# Nanobody edits at the YhjD interface

The target was YhjD from Sporosarcina: MPFLPNEALPYMENYIYLPMLLTILERDRSILEKIPFKLKDPYLYLVDETMNAITVDLQKTAEYLRQHHMKVIRRSTDELFTEYLFLHNGYEDTRRYLNVRLRNRTEELLHQYLRKLERQSF

The starting nanobody, numbered sequentially along its chain, was: QVQLQESGGGLVQAGGSLRLSCAASGSISSNNVMTWYRQAPGKQREWVATMLPGGFILYASSVEGRFTLSRDNAKNTVYLQMNSLKPEDTAVYYCNLRQGRGSYWGQGTQVTVSS

Predicted complex (target, then binder):
């Protein structure tokens, strides 16, 4: 009897990655705004539209978790690992993620958003 | 454009409470994202809490269970209720509003928690 439905794991992982991405991109936006590029607006546009797309998906993720009575809690982190507790209807599922893989997955996800925006624009 | 004004900071003893306000004025969209950050002297800015459209709320693990984010839509104001304050909560607290292609910051409000 699985503690988590297979379809739930992507939503729970999005709850981990999407806030991390938004935090990173807001910092990057602040830096980009200060740099004197000759043609700055296309870079800001790309960041802004990416953050907007991530926000839409984060809202869907939050709604899914709420509807299914699921929670994601960061329990601990050290130099190598971060541990998450996934809750579902009183069941607990603990997962450990290698910190470098969390960062790599976050970057891969950003690439996916950027490719999606290119297809939508043209 | 959008202007943000933080208020409610101050000096409080450990274990005490404060309520911060972030009042937004100007052309405010219902699909905005309001976020609290904090920055202690000599440290990087730290994410604290975010209110997404639809009333969904996210907290940093360091404040979850102690801080509560709420919103008064009629006043375009977000509140951060901070309970069980610790000296490590000492920082300047900033609110950020993001809507469309805009990112707007307030001037910050100082919170000091003495032991």
């Amino acid at each position: 009897m699985p503690f988590l439905p297979n379809e739930a794991l992507p939503y729970m992982e999005n709850y981990i990655y999407l806030p991390m991405l938004l935090t990173i991109l807001e910092r990057d936006r602040s830096i980009l705004e200060k740099i004197p590029f000759k043609l700055k607006d296309p870079y800001l546009y790309l960041v802004d539209e990416t953050m907007n797309a991530i926000t839409v998906d984060l809202q869907k993720t939050a709604e899914y978790l709420r509807q299914h009575h699921m929670k994601v809690i960061r329990r601990s982190t050290d130099e190598l690992f971060t541990e998450y507790l996934f809750l579902h209807n009183g069941y607990e599922d603990t997962r450990r993620y290698l910190n470098v893989r969390l960062r790599n997955r976050t970057e891969e996800l950003l690439h996916q958003y950027l490719r999606k925006l290119e297809r939508q624009s043209f | 454009q959008v202007q943000l004004q933080e208020s409610g900071g101050g000096l409080v003893q450990a274990g005490g409470s404060l309520r911060l306000s972030c009042a937004a004025s100007g052309s405010i969209s219902s699909n905005n994202v309001m976020t609290w950050y904090r920055q202690a002297p000599g440290k990087q800015r730290e994410w604290v809490a975010t209110m997404l459209p639809g009333g969904f709320i996210l907290y940093a693990s360091s404040v979850e269970g102690r801080f509560t984010l709420s919103r008064d839509n009629a006043k375009n104001t977000v509140y951060l209720q901070m309970n069980s304050l610790k000296p490590e909560d000492t920082a300047v607290y900033y609110c950020n509003l993001r809507q469309g292609r805009g990112s707007y910051w307030g001037q910050g409000t100082q919170v000091t928690v003495s032991s």

All structures and binding effects here were computed, and none has been checked by experiment.

## CDR2 and CDR3 against the target helices

The first variant was F56L/G100I/S103E. In CDR2, Phe56 had rested against target Ala62 and Glu63. In CDR3, the Gly100 backbone had hydrogen-bonded to target Asn52, and Ser103 to target Glu26 while touching Arg29. The combination was predicted to be very harmful, so the starting design remained the parent, the best so far. No reliable binding pose emerged to explain why.

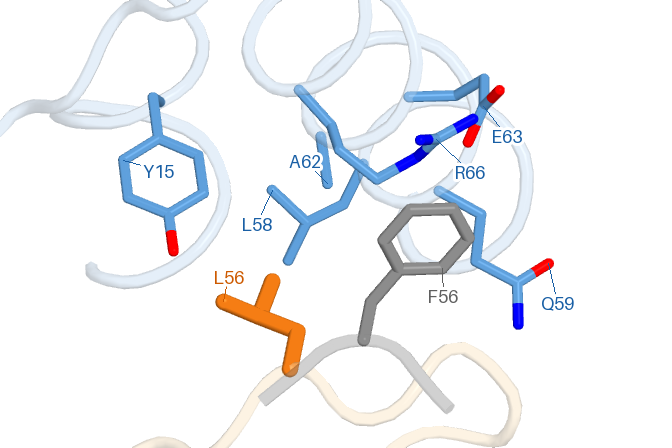
F56L near target Ala62 and Glu63, with the old side chain gray, the new one orange and target residues blue. The close-ups each come from a single predicted structure, whose polar contacts are dashed; the description keeps to bonds found in a majority of the models.

F56V/R101Y/S103Y changed two of those positions plus Arg101, which had formed a salt bridge with target Asp41, made a backbone hydrogen bond to Arg29 and touched Tyr45 and Asp48. It was predicted to be harmful. Its placement was uncertain, though losing polar contacts with acidic target residues may have contributed.

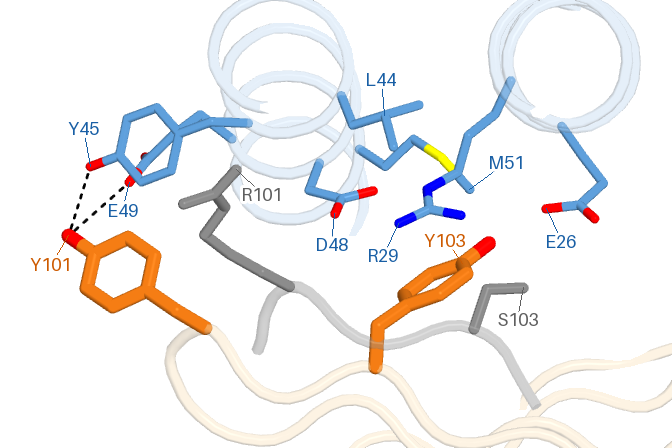
R101Y and S103Y near target Glu26, Arg29, Tyr45 and Asp48.

L52W/R98L/R101Y replaced Arg101 again, along with Leu52, which had touched target Leu58, and Arg98, which had lain against target Met51 and hydrogen-bonded to Asn52. This too was predicted to be harmful. New contacts could not be trusted, but a leucine at 98 cannot reproduce arginine's side-chain hydrogen bonds, a plausible cost.

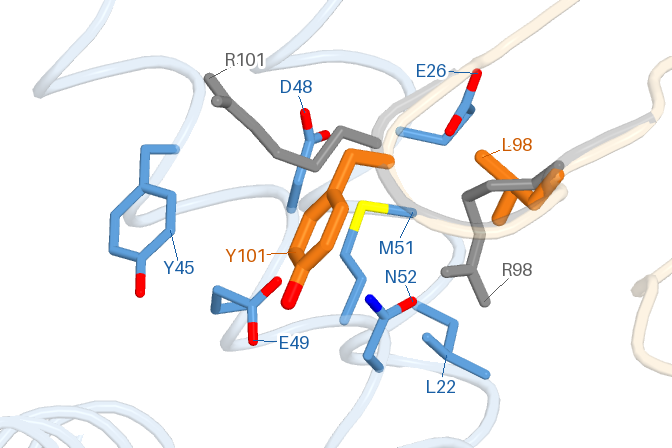
R101Y and R98L, overlaid on the parent's pose, near target Tyr45, Met51 and Asn52.

F56Y/R101I added a hydroxyl to the ring beside target Ala62 and Glu63 and removed the arginine paired with target Asp41. The pair was predicted to be helpful and became the parent. Tyr56 kept both neighbors and also reached target Arg66, while Ile101 lay against target Tyr45, Asp48 and Glu49. The Asp41 salt bridge therefore seemed dispensable, although either edit could have supplied the gain.

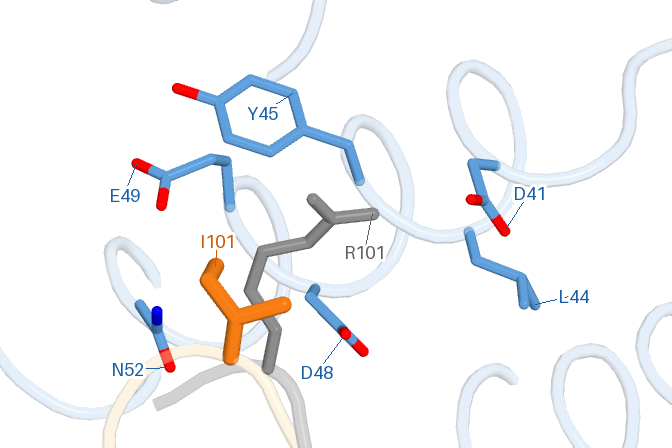
R101I near target Asp41, Tyr45, Asp48 and Glu49.

## CDR2 and the surroundings of binder Arg98

G55R/Y56F replaced Gly55, which had no consistent target contact, and reverted the tyrosine touching target Ala62, Glu63 and Arg66. It was predicted to be strongly harmful, with no dependable pose. Since phenylalanine had fitted the starting interface, suspicion fell more on losing glycine, which can adopt backbone angles that other residues resist.

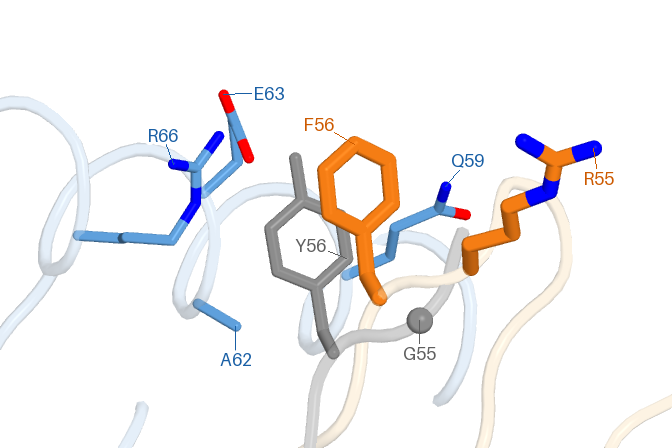
Y56F and G55R near target Gln59, Glu63 and Arg66.

In L58I/N96S/R98K, binder Leu58 had contacted target Tyr15 and Leu58, and Asn96 had grazed target Glu26. The parent's Arg98 had held target Asp48 through a salt bridge and a bond to its backbone, besides contacting Met51 and Asn52. The edits were predicted to be very harmful. The geometry was unresolved, but lysine may have preserved the charge without sustaining arginine's hydrogen-bond network.

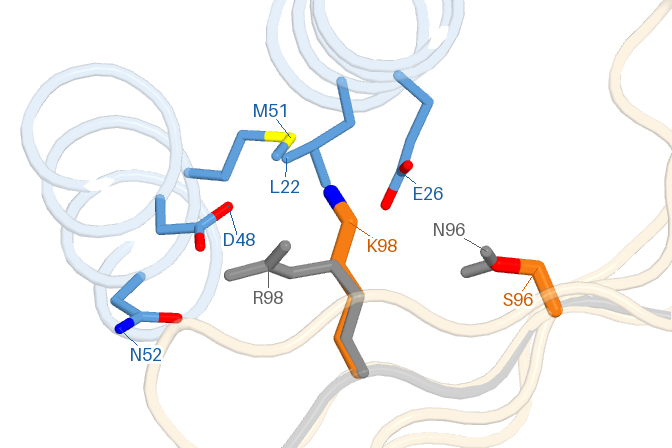
R98K and N96S, overlaid on the parent's pose, near target Glu26, Asp48 and Asn52.

L58I/R98V/I101H altered the same leucine and arginine, plus the isoleucine against target Tyr45, Asp48 and Glu49. Again the predicted effect was very harmful, and no convincing complex formed. Short, nonpolar valine probably could not stand in for Arg98, though that edit was not tested alone.

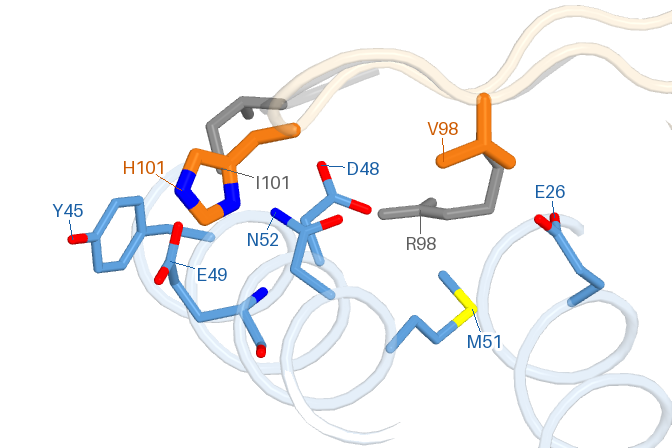
R98V and I101H, overlaid on the parent's pose, near target Tyr45, Asp48 and Met51.

Y56F/L58S edited the ring beside target Arg66 and the leucine against target Tyr15 and Leu58. Modeling found it severely harmful and left the pose uncertain. A small, polar serine would likely cover that hydrophobic patch poorly.

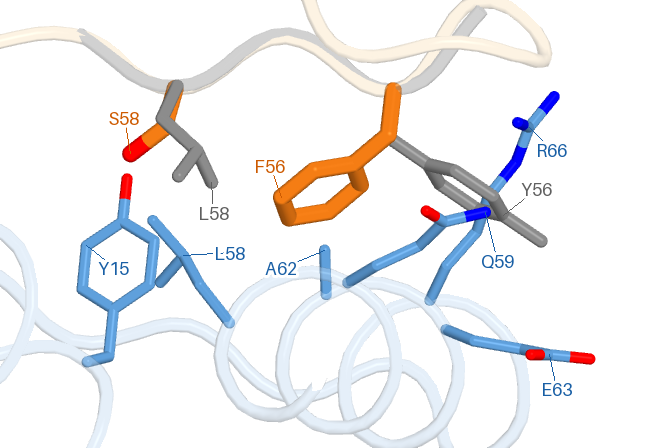
Y56F and L58S, overlaid on the parent's pose, near target Tyr15, Leu58 and Arg66.

Y56F/L58T/S103E changed those CDR2 contacts together with the serine bonded to target Glu26. It was also predicted to be very harmful. Without a credible pose, only chemistry suggested reasons: threonine brings a hydroxyl to a hydrophobic patch, and glutamate could repel target Glu26.

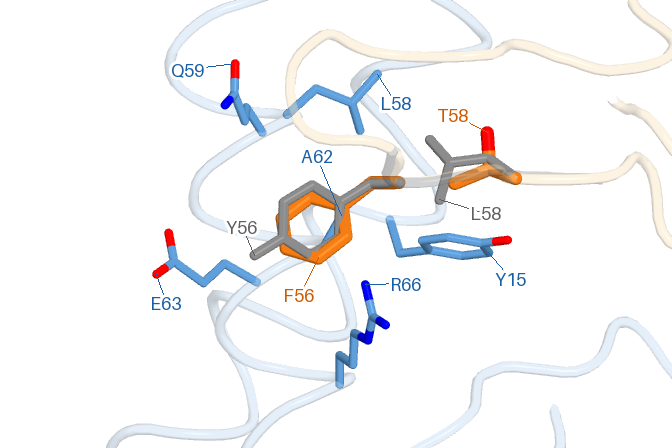
Y56F and L58T, overlaid on the parent's pose, near target Tyr15, Leu58 and Ala62.

L58I/R98M/I101R replaced the leucine beside target Tyr15, the arginine bonded to target Asp48 and Asn52, and the isoleucine against target Tyr45. The set was predicted to be strongly harmful and could not be placed reliably. Methionine is long but uncharged, and restoring a charge at 101 apparently did not compensate.

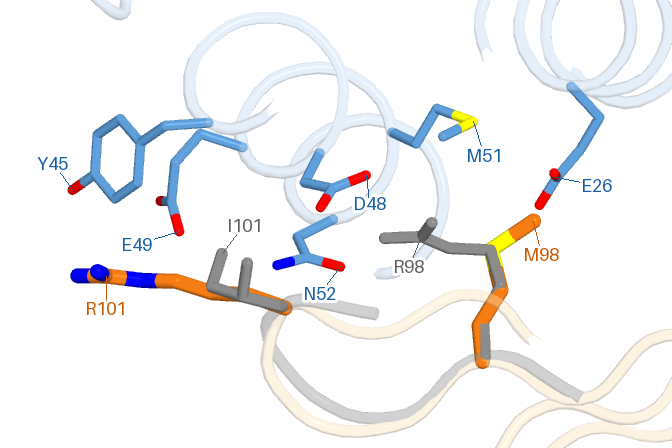
R98M and I101R, overlaid on the parent's pose, near target Tyr45, Asp48 and Asn52.

## Loop backbones and interface edges

In L52V/G100Y/S103A, the original residues had touched target Leu58, Asn52, and Glu26 with Arg29, respectively. The predicted effect was very harmful. No clear pose emerged, but a shorter hydrophobic side chain at 52 and a missing hydroxyl at 103 could each have cost contacts.

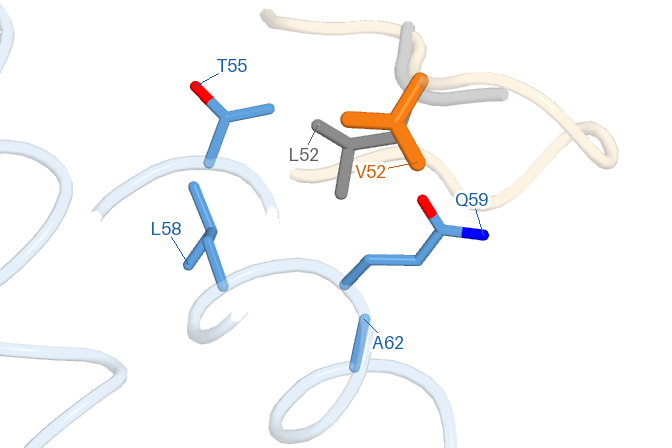
L52V, overlaid on the parent's pose, near target Thr55, Leu58 and Gln59.

P53S/Y56F changed the proline whose backbone bonded to target Gln59, along with the tyrosine beside target Arg66. It was predicted to be severely harmful, with an unsettled binding mode. Serine can make the same backbone bond, so proline may have mattered by holding CDR2 in shape.

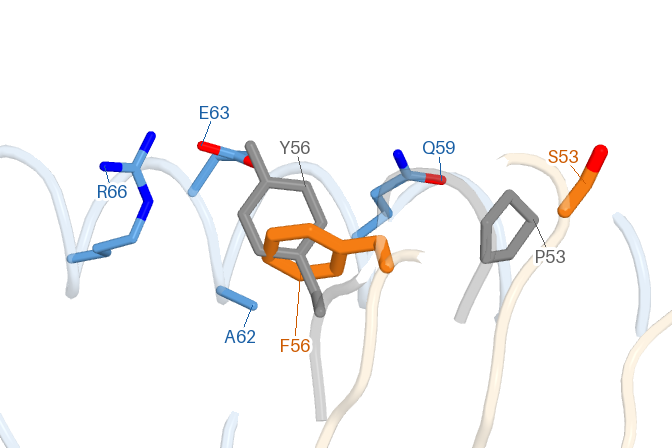
Y56F and P53S near target Gln59, Ala62 and Arg66.

V33P/S103T replaced a CDR1 valine that had brushed target Thr55 and the serine beside target Glu26 and Arg29. This was predicted to be very harmful and yielded no trustworthy contacts. Proline might have distorted the backbone, or threonine's extra methyl might have fitted poorly.

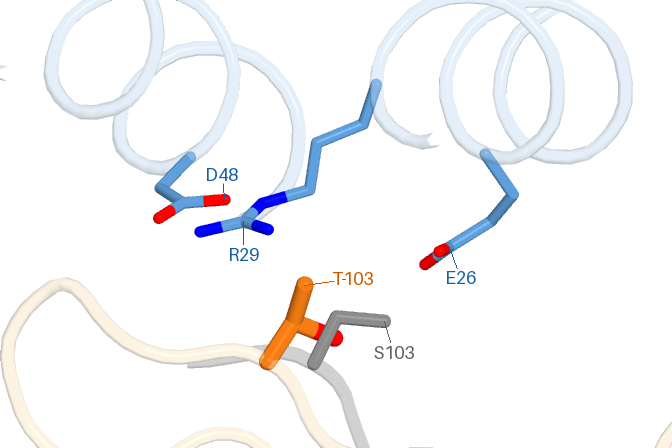
S103T near target Glu26, Arg29 and Asp48.

Y59S/G102V altered two marginal contacts, Tyr59 with target Tyr15 and Gly102 with target Arg29 and Asp48. The pair was predicted to be strongly harmful, leaving the pose in doubt. Such faint contacts did not explain the loss, which may have arisen in the nanobody's own conformation.

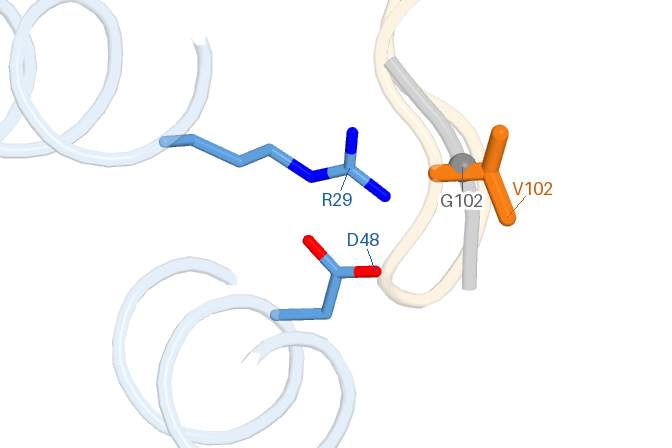
G102V, overlaid on the parent's pose, near target Arg29 and Asp48.

## The acidic surface facing CDR3

N96R/I101V/S103W replaced Asn96, which had skimmed target Glu26, Ile101 beside target Tyr45, Asp48 and Glu49, and Ser103, bonded to target Glu26. It was predicted to be harmful. In a shifted pose, Arg96 formed a salt bridge with target Glu26, Val101 lost target Tyr45, and Trp103 lay against target Arg29, Met51 and Asp48, hydrogen-bonding to the aspartate.

Binder Asn31, Tyr37 and Leu52 gained contacts too. However, Trp47 left target Pro19, Pro53 lost its bond to target Gln59, and Tyr56 left target Glu63. The new interactions apparently did not repay those displaced.

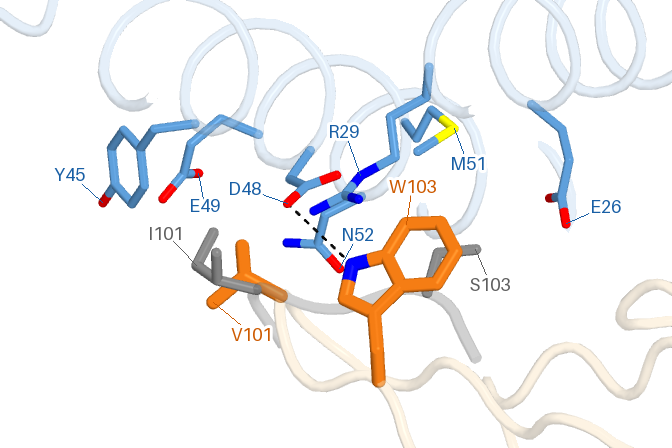
S103W and I101V near target Arg29, Tyr45, Asp48 and Met51.

Y56F/L58I/G100R changed the tyrosine against target Ala62, Glu63 and Arg66, the leucine against target Tyr15 and Leu58, and the glycine bonded to target Asn52. It was predicted to be very helpful and became the parent. Arg100 kept the backbone bond and added a salt bridge with target Glu49. Ile58 retained both neighbors, while Phe56 kept only target Arg66.

Elsewhere, Ile101 lost target Asp48 and Glu49, but new hydrogen bonds joined the Gly102 backbone to target Asp48 and Trp105 to target Ser30. A positive charge facing an acidic helix was a plausible source of the gain, though no variant isolated it. Y56F and L58I had both appeared in harmful combinations, so those losses probably depended on the accompanying edits.

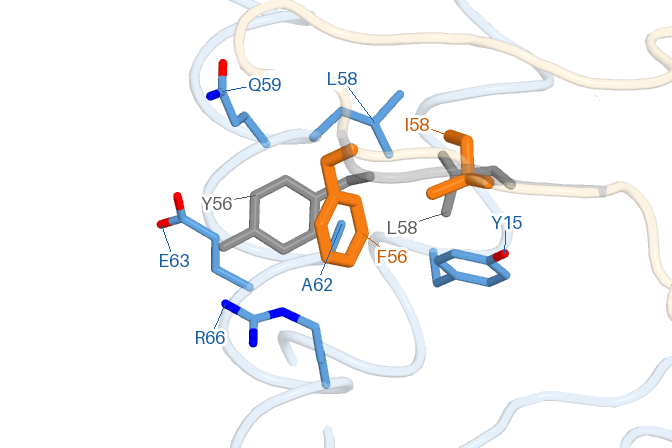
Y56F and L58I near target Tyr15, Leu58 and Arg66.

## The whole interface

The best design overall differed from the start by L58I/G100R/R101I and was predicted to be far better, with moderate confidence in its modeled interface. Its sequence was: QVQLQESGGGLVQAGGSLRLSCAASGSISSNNVMTWYRQAPGKQREWVATMLPGGFIIYASSVEGRFTLSRDNAKNTVYLQMNSLKPEDTAVYYCNLRQRIGSYWGQGTQVTVSS

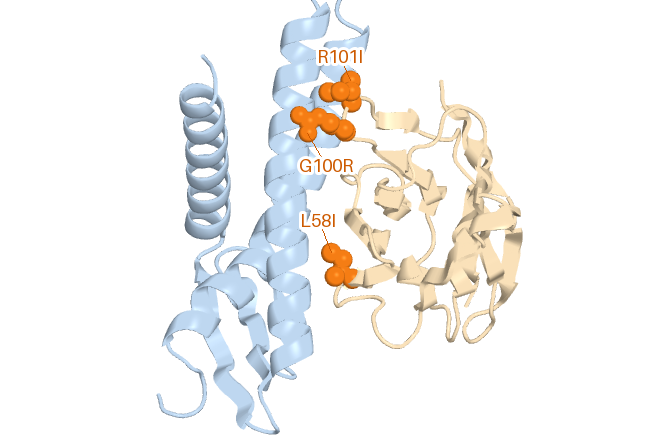
The final complex, with the target pale blue, the binder pale orange and side chains that differ from the start as orange spheres.

The predictions favored a hydrophobic CDR2: Leu52 and a leucine or isoleucine at 58 covering target Leu58 and Tyr15, with an aromatic ring at 56 near target Arg66. The framework contributed too, with Tyr37 on target Thr23, Trp47 on target Pro19, Ser61 along target Val72 to Arg74, and Trp105 at target Glu26 and Ser30.

In CDR3, they favored well-placed positive charge. Arg98 ended up paired with target Glu26 and bonded to target Asn52 and Thr55, while Arg100 reached target Glu49. Beside them, nonpolar Ile101 suited target Tyr45, and the small hydroxyl side chain of Ser103 suited target Glu26.

They disfavored variants that replaced binder Arg98 or Ser103, put a polar residue at 58, or changed the likely loop-shaping residues Pro53, Gly55 and Gly102. Because every variant combined edits, each of these preferences remains an inference.